# Side-chain changes in a nanobody against ArsD

The target is the arsenite efflux transporter metallochaperone ArsD from Eubacteriales.

Target sequence: MKIEIFEPTMCCSTGICGPSVDEKLVKISEDIEILKDEFKGLTIERYQPQTHAMKFMSNMDVGKLVRENGQQILPITVLDGKVIKSGAYPSLEELKSNLRGE

Starting nanobody, numbered sequentially along the chain: EVQVVESGGGLVQPGGSLRLSCAASGFTEPFESYNIAWYRQAPGNQHERVAIIALLDFYNYRDSVKGRFTISRDNAKNTGYLQMNSLKSEDTAVYYCATTLSLRSPSSRVPVYWGQGTQVTVSS

Folding the sequences together gives this model.
Amino acid sequence: MKIEIFEPTMCCSTGICGPSVDEKLVKISEDIEILKDEFKGLTIERYQPQTHAMKFMSNMDVGKLVRENGQQILPITVLDGKVIKSGAYPSLEELKSNLRGE
Amino acid sequence: EVQVVESGGGLVQPGGSLRLSCAASGFTEPFESYNIAWYRQAPGNQHERVAIIALLDFYNYRDSVKGRFTISRDNAKNTGYLQMNSLKSEDTAVYYCATTLSLRSPSSRVPVYWGQGTQVTVSS
């Protein structure tokens, strides 16, 4: 199983680029570690336009969402080629539910 | 070889405007394939990123400048820009243009090309 998270452009690799900490970015990073521990063989990749431009150019569903809504539709989460959430990071429970096929 | 040169800094009053330019030359890939970021550093502080524009013109801003600064580029002129409006005394800093190839992974081996900096001073 593979999760691909298409993220907005960020100032640094962690998304923390100033005096304030974006708690949503901290939480998704923590949730990813929990998922890797619980779901063996799970691949999770995070893409940002400044480092993974070809991923954004090659995904037709992501490309359509960005064209129609603007870049504020990011983040977009894809599980095994299917968009499962846009506009926000999924919660840990949403991710677990999708990985269990529920 | 590869050169990045900033210009457009100066002394302005609070509420004023400046437009910074980042002229690039000697790149081996098309200019639009590079990320352009603006950083600033005030005395005694670490440098901080204020704006970035990436491939397909994806962009972001530091919260403290959002709505006041606009990053852009002219790929035909190999030049990036930072339009700074509604300037405040806390915007006083040396501003740097940084470029790196956006099609590469975020490896520490990807070169970052820095300019020499341009001083921006906001004072009454």

All structures and binding outcomes here are computer predictions, not measurements.

## F to R at position 58

The starting nanobody is the first template, the design on which changes are made. Its F58, in CDR2, rests against target P49, V66, Q71 and L74. What does F to R at position 58 do?

The change is expected to hurt, and the template stays. No reliable binding pose emerges, plausibly because a charged side chain suits this largely nonpolar patch poorly.

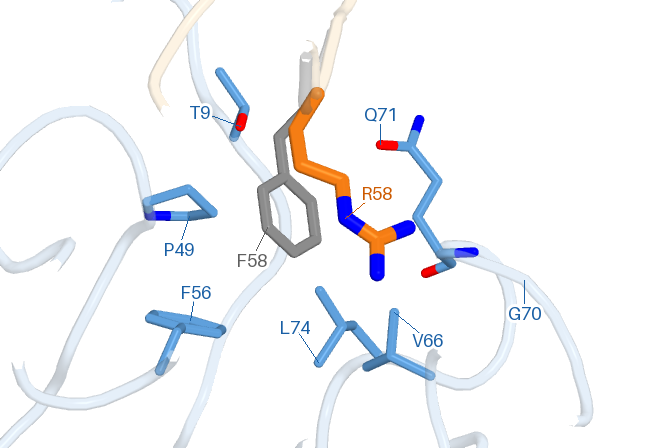
F to R at position 58, laid onto the template's pose, with the old side chain gray, the new one orange and target residues including P49, V66 and L74 blue. Dashes in these pictures mark polar contacts in a single prediction; the text goes by what most predictions agree on, which may be fewer bonds.

## A to L at position 54 and P to L at position 106

Binder A54 in CDR2 touches target P49 and Q50, while P106 in CDR3 touches target T51 and H52. How does a design with A to L at position 54 and P to L at position 106 fare?

It is a poorer predicted binder and cannot be placed confidently on the target. Leucine may crowd position 54, or losing proline may loosen CDR3, but the pair cannot separate these effects.

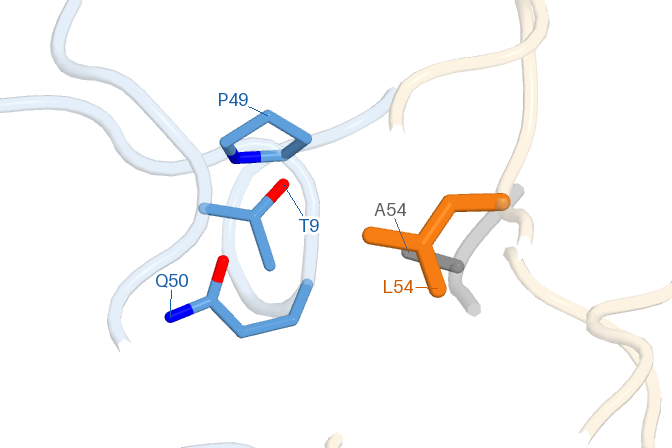
A to L at position 54, beside target T9, P49 and Q50.

## N to Q at position 35 and Y to Q at position 59

Binder N35 in CDR1 lies against target Q50 and hydrogen-bonds to its backbone. Binder Y59 in CDR2 lies against target Q71 and bonds to it through its own backbone. What follows from N to Q at position 35 with Y to Q at position 59?

The design is inferior by the score, and its pose is uncertain. A longer amide could misplace the bond to Q50, and removing the ring could cost packing on Q71. Either or both may matter.

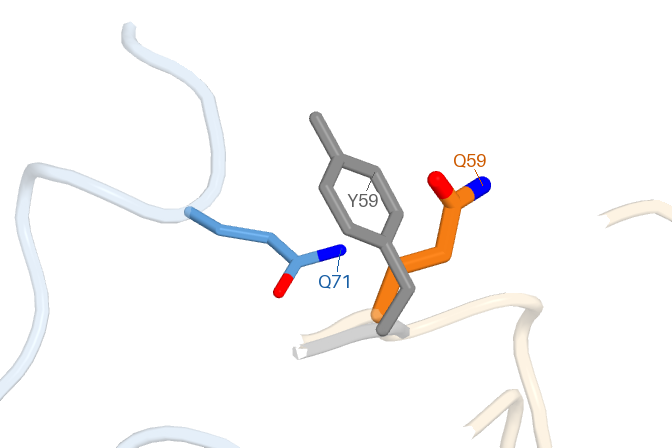
Y to Q at position 59, beside target Q71.

## F to I at position 58

The ring of binder F58 meets target P49, V66, Q71 and L74. How does F to I at position 58 compare?

This design is expected to be a stronger binder and becomes the template. I58 keeps those partners and adds target T9, while binder L56 now reaches target V66. A smaller, branched hydrophobic group probably lets the loop settle more snugly.

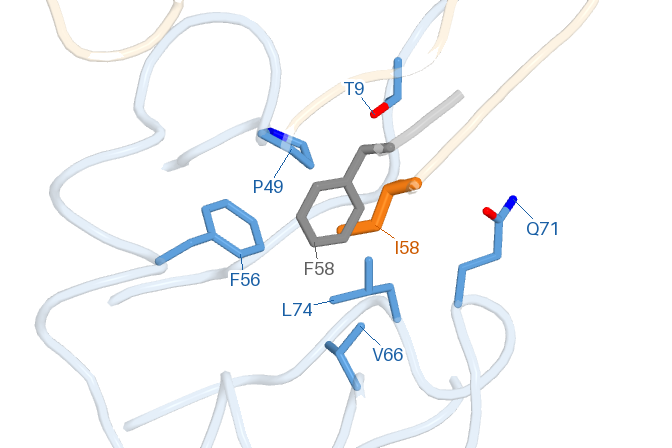
F to I at position 58, among target T9, P49, V66, Q71 and L74.

## N to E at position 60

Binder N60 in CDR2 touches target T9 and hydrogen-bonds to its backbone. What is the effect of N to E at position 60?

It is expected to hurt badly, leaving no dependable pose. Glutamate is longer, charged and unable to donate a side-chain hydrogen bond, so it probably cannot replace the amide against the target backbone.

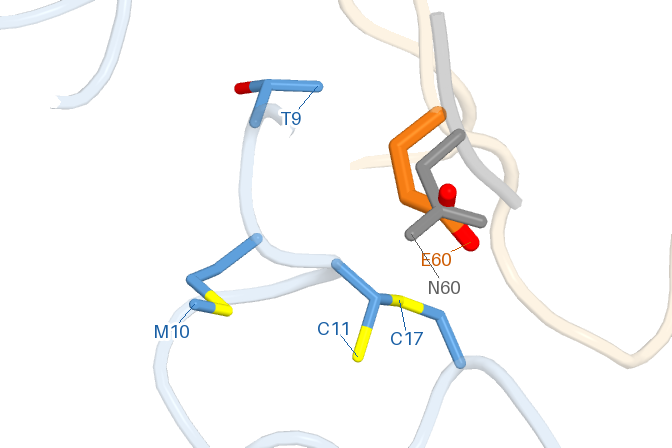
N to E at position 60, near target T9, M10 and C11.

## S to F at position 33

Binder S33 in CDR1 has no consistent contact with the target. Does S to F at position 33 matter?

It gives a better predicted binder, which becomes the template. F33 reaches target M57, on a helix. The ring likely adds nonpolar packing across a gap that serine is too short to span.

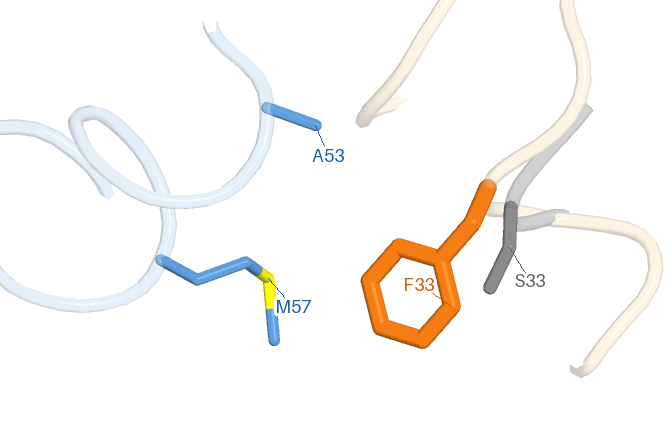
S to F at position 33, near target A53 and M57.

## I to N at position 58

Binder I58 sits among target T9, P49, V66, Q71 and L74. What happens with I to N at position 58?

The design is far inferior by the score, with no trustworthy pose. Asparagine is close to isoleucine in size, so polarity is the likely problem. Together with the arginine result, this suggests that the patch needs a hydrophobic partner.

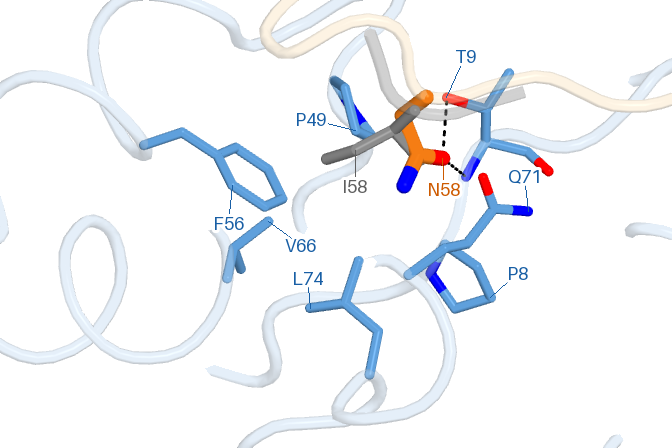
I to N at position 58, among target T9, P49, V66, Q71 and L74.

## I to W at position 52

Binder I52 in CDR2 contacts target T9 and Q50. How does I to W at position 52 turn out?

A weaker binder is expected. W52 hydrogen-bonds to target T9 and touches T9 and C11, but leaves Q50, and binder R49 and N60 lose their packing against C11. The bulky ring seems to disturb more than its new bond repays.

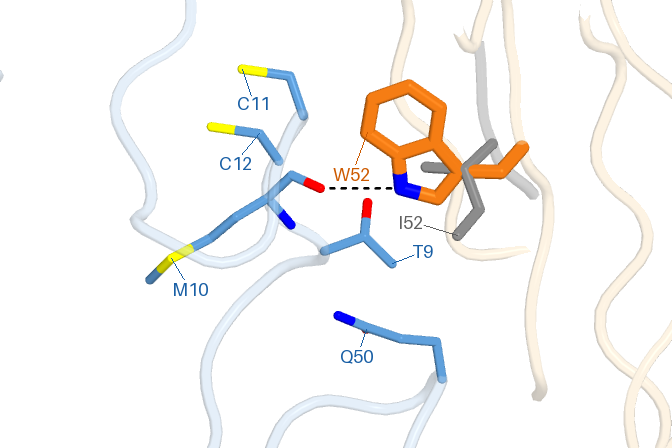
I to W at position 52, beside target T9, C11 and Q50.

## N to Q at position 35 and S to Y at position 102

Binder N35 touches target Q50 and bonds to its backbone. Binder S102 in CDR3 also touches Q50 and forms backbone-to-backbone hydrogen bonds with target A53. What comes of N to Q at position 35 with S to Y at position 102?

The result is a much poorer predicted binder. Q35 still touches Q50, and Y102 lies against Q50 and A53, but the hydrogen bonds at both positions disappear. Their loss is a likely cause, though neither change is tested alone.

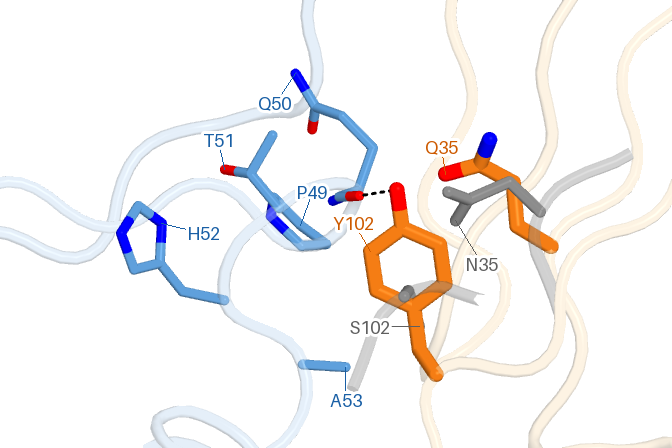
S to Y at position 102 and N to Q at position 35, along target P49 through A53.

## N to I at position 60

In the template, binder N60 bonds to the backbone of target T9 and touches T9 and C11. What does N to I at position 60 do?

It is expected to hurt greatly, and the pose becomes uncertain. Isoleucine has similar bulk but no polar group. As with glutamate, the loss of a hydrogen-bond donor may explain the outcome.

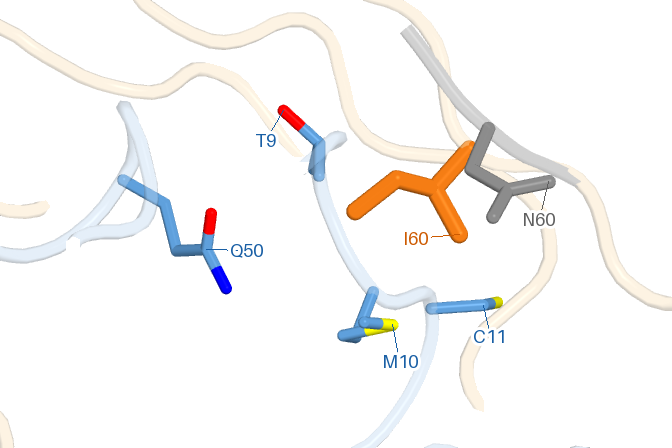
N to I at position 60, laid onto the template's pose near target T9, M10 and C11.

## L to F at position 55 and R to D at position 104

Binder L55 in CDR2 rests on target A53 and M57, while R104 in CDR3 only grazes target T51. How do L to F at position 55 and R to D at position 104 fare together?

The design is superior by the score, and both changes enter the template. F55 keeps A53 and M57 and adds target P49 and F56, while D104 just brushes target T51 and H52. Broader hydrophobic packing is a plausible reason, but the charge reversal may also contribute.

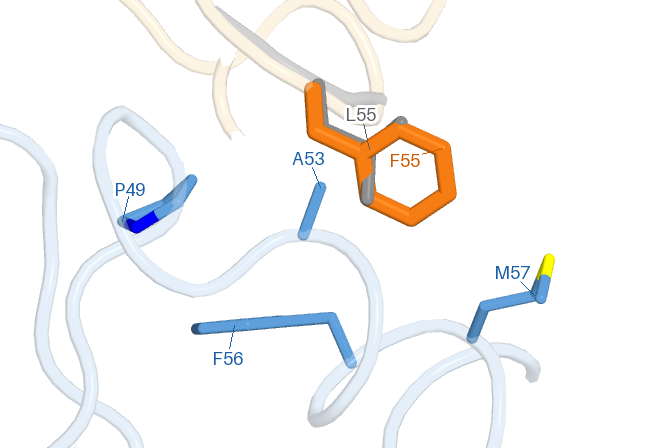
L to F at position 55, among target P49, A53, F56 and M57.

## A to Q at position 54

Binder A54 lies against target P49 and Q50. What follows from A to Q at position 54?

The design is expected to be a much weaker binder, and no convincing pose appears. A space suited to a methyl group may not accommodate a long polar side chain.

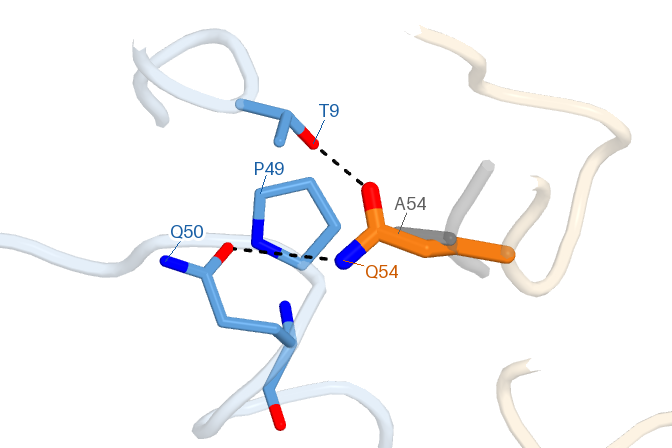
A to Q at position 54, beside target T9, P49 and Q50.

## A to Y at position 54 and S to A at position 102

Binder A54 touches target P49 and Q50. Binder S102 touches Q50 and shares backbone hydrogen bonds with target H52 and A53. What do A to Y at position 54 and S to A at position 102 do?

Together they are expected to hurt. The pose shifts, with Y54 adding target T9 and A102 only skimming A53. Binder N60 gains contact with T9, and binder D104 bonds to the backbones of target A53 and M54. However, binder N35 loses its bond and packing with Q50, and binder R49 its packing with target C11. These losses apparently outweigh the gains.

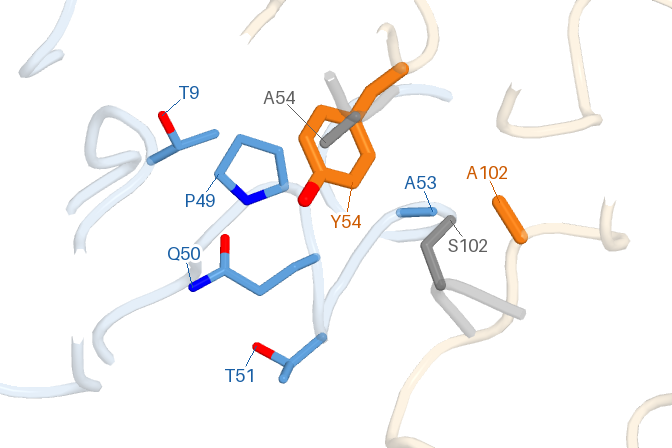
A to Y at position 54 and S to A at position 102, near target T9, P49, Q50 and A53.

## S to P at position 107

Binder S107 in CDR3 makes no lasting target contact. Does S to P at position 107 matter?

Predicted binding is about the same, and the template keeps serine. P107 also forms no stable contact, which probably explains the indifference.

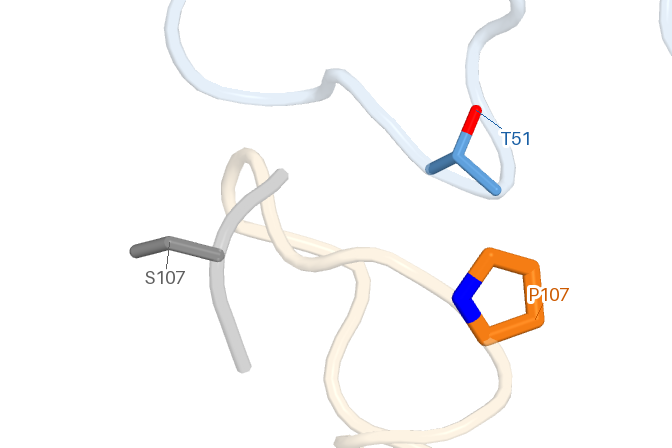
S to P at position 107, with the old binder laid onto the new pose near target T51.

## A to Y at position 54

Binder A54 still meets target P49 and Q50. What does A to Y at position 54 do alone?

The design is inferior by the score. The pose again shifts, Y54 adds target T9, and binder D104 bonds to the backbones of target A53 and M54, also touching M54. Binder N35 again loses Q50, and R49 its packing on target C11. Tyrosine alone thus suffices for the shift, probably because its ring needs more room.

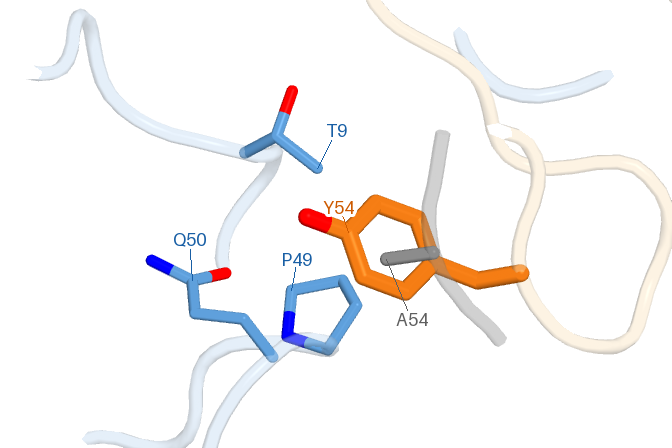
A to Y at position 54, beside target T9, P49 and Q50.

## L to D at position 56

Binder L56 in CDR2 nestles against target F56 and V66. How does L to D at position 56 fare?

It yields a far poorer predicted binder. D56 loses target F56 and makes only glancing contact with target V66 and R67. The nearby positive charge seemingly cannot compensate for lost hydrophobic packing.

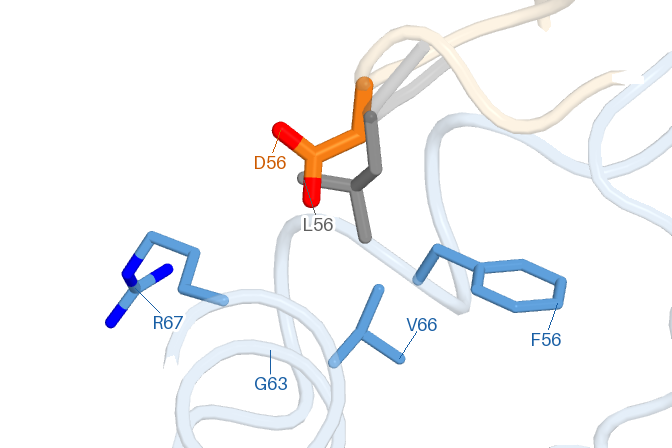
L to D at position 56, near target F56, G63, V66 and R67.

## S to Q at position 102

Binder S102 touches target Q50 and pairs its backbone with those of target H52 and A53. What happens with S to Q at position 102?

The design is roughly level by the score, so the template stays. Q102 touches target T51 instead, and binder F55 loses target P49. New backbone bonds join binder L103 to target A53 and M54, and binder S105 to T51. The loop appears to trade one set of bonds for a comparable one.

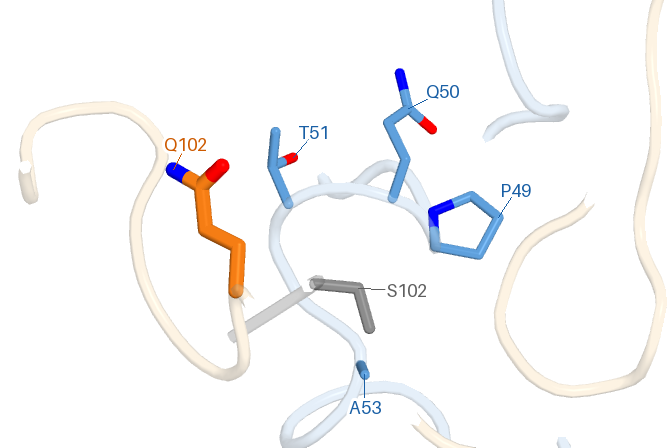
S to Q at position 102, near target P49, Q50, T51 and A53.

## A to H at position 54 and D to T at position 104

Binder A54 rests on target P49 and Q50, while binder D104 brushes target T51 and H52. What results from A to H at position 54 with D to T at position 104?

A much weaker binder is expected. H54 adds a hydrogen bond to target T9, and T104 keeps the same faint contacts. Binder R49 trades packing on target C11 for S13, and binder I58 and N60 gain target F56 and T9 respectively, but binder I52 loses T9 and Q50. Crowding by histidine would fit the other changes at position 54, though a cost from threonine cannot be excluded.

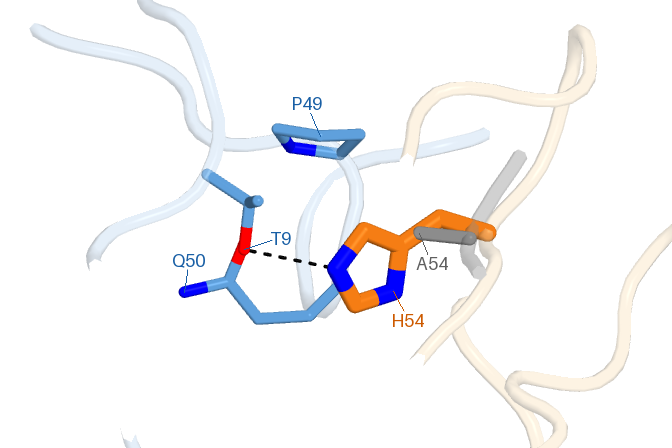
A to H at position 54, beside target T9, P49 and Q50.

## The best design and what the target favors

The best design carries S to F at position 33, L to F at position 55, F to I at position 58 and R to D at position 104. It is a far better predicted binder than the start, and its interface is modelled with moderate confidence.

Its sequence: EVQVVESGGGLVQPGGSLRLSCAASGFTEPFEFYNIAWYRQAPGNQHERVAIIAFLDIYNYRDSVKGRFTISRDNAKNTGYLQMNSLKSEDTAVYYCATTLSLDSPSSRVPVYWGQGTQVTVSS

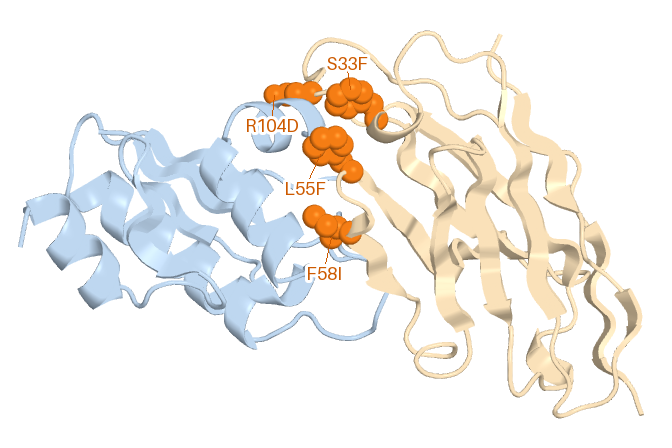
The whole final complex, with the target pale blue, the binder pale orange and side chains that differ from the start as orange spheres.

The predictions favor a hydrophobic binder surface, built mainly from CDR2, over target P49, A53, F56, M57, V66 and L74. On the binder, that means isoleucine ahead of phenylalanine at 58, leucine at 56 and phenylalanine at 33. Phenylalanine at 55 fits this picture, although it is tested only alongside aspartate at 104.

They also favor keeping hydrogen bonds to the target backbone. Binder N60 supplies a short amide for target T9, and N35 does so for target Q50, though its evidence is less direct. The binder's framework R49 and CDR3 backbone add further bonds, and there is some latitude in CDR3, with glutamine tolerated at 102 and proline at 107.

The predictions disfavor polar or charged replacements at binder position 58, aspartate at 56, loss of the amide at 60 and tryptophan at 52. Position 54 is best left as alanine, since every design with a larger residue there fares worse, even when it gains new contacts.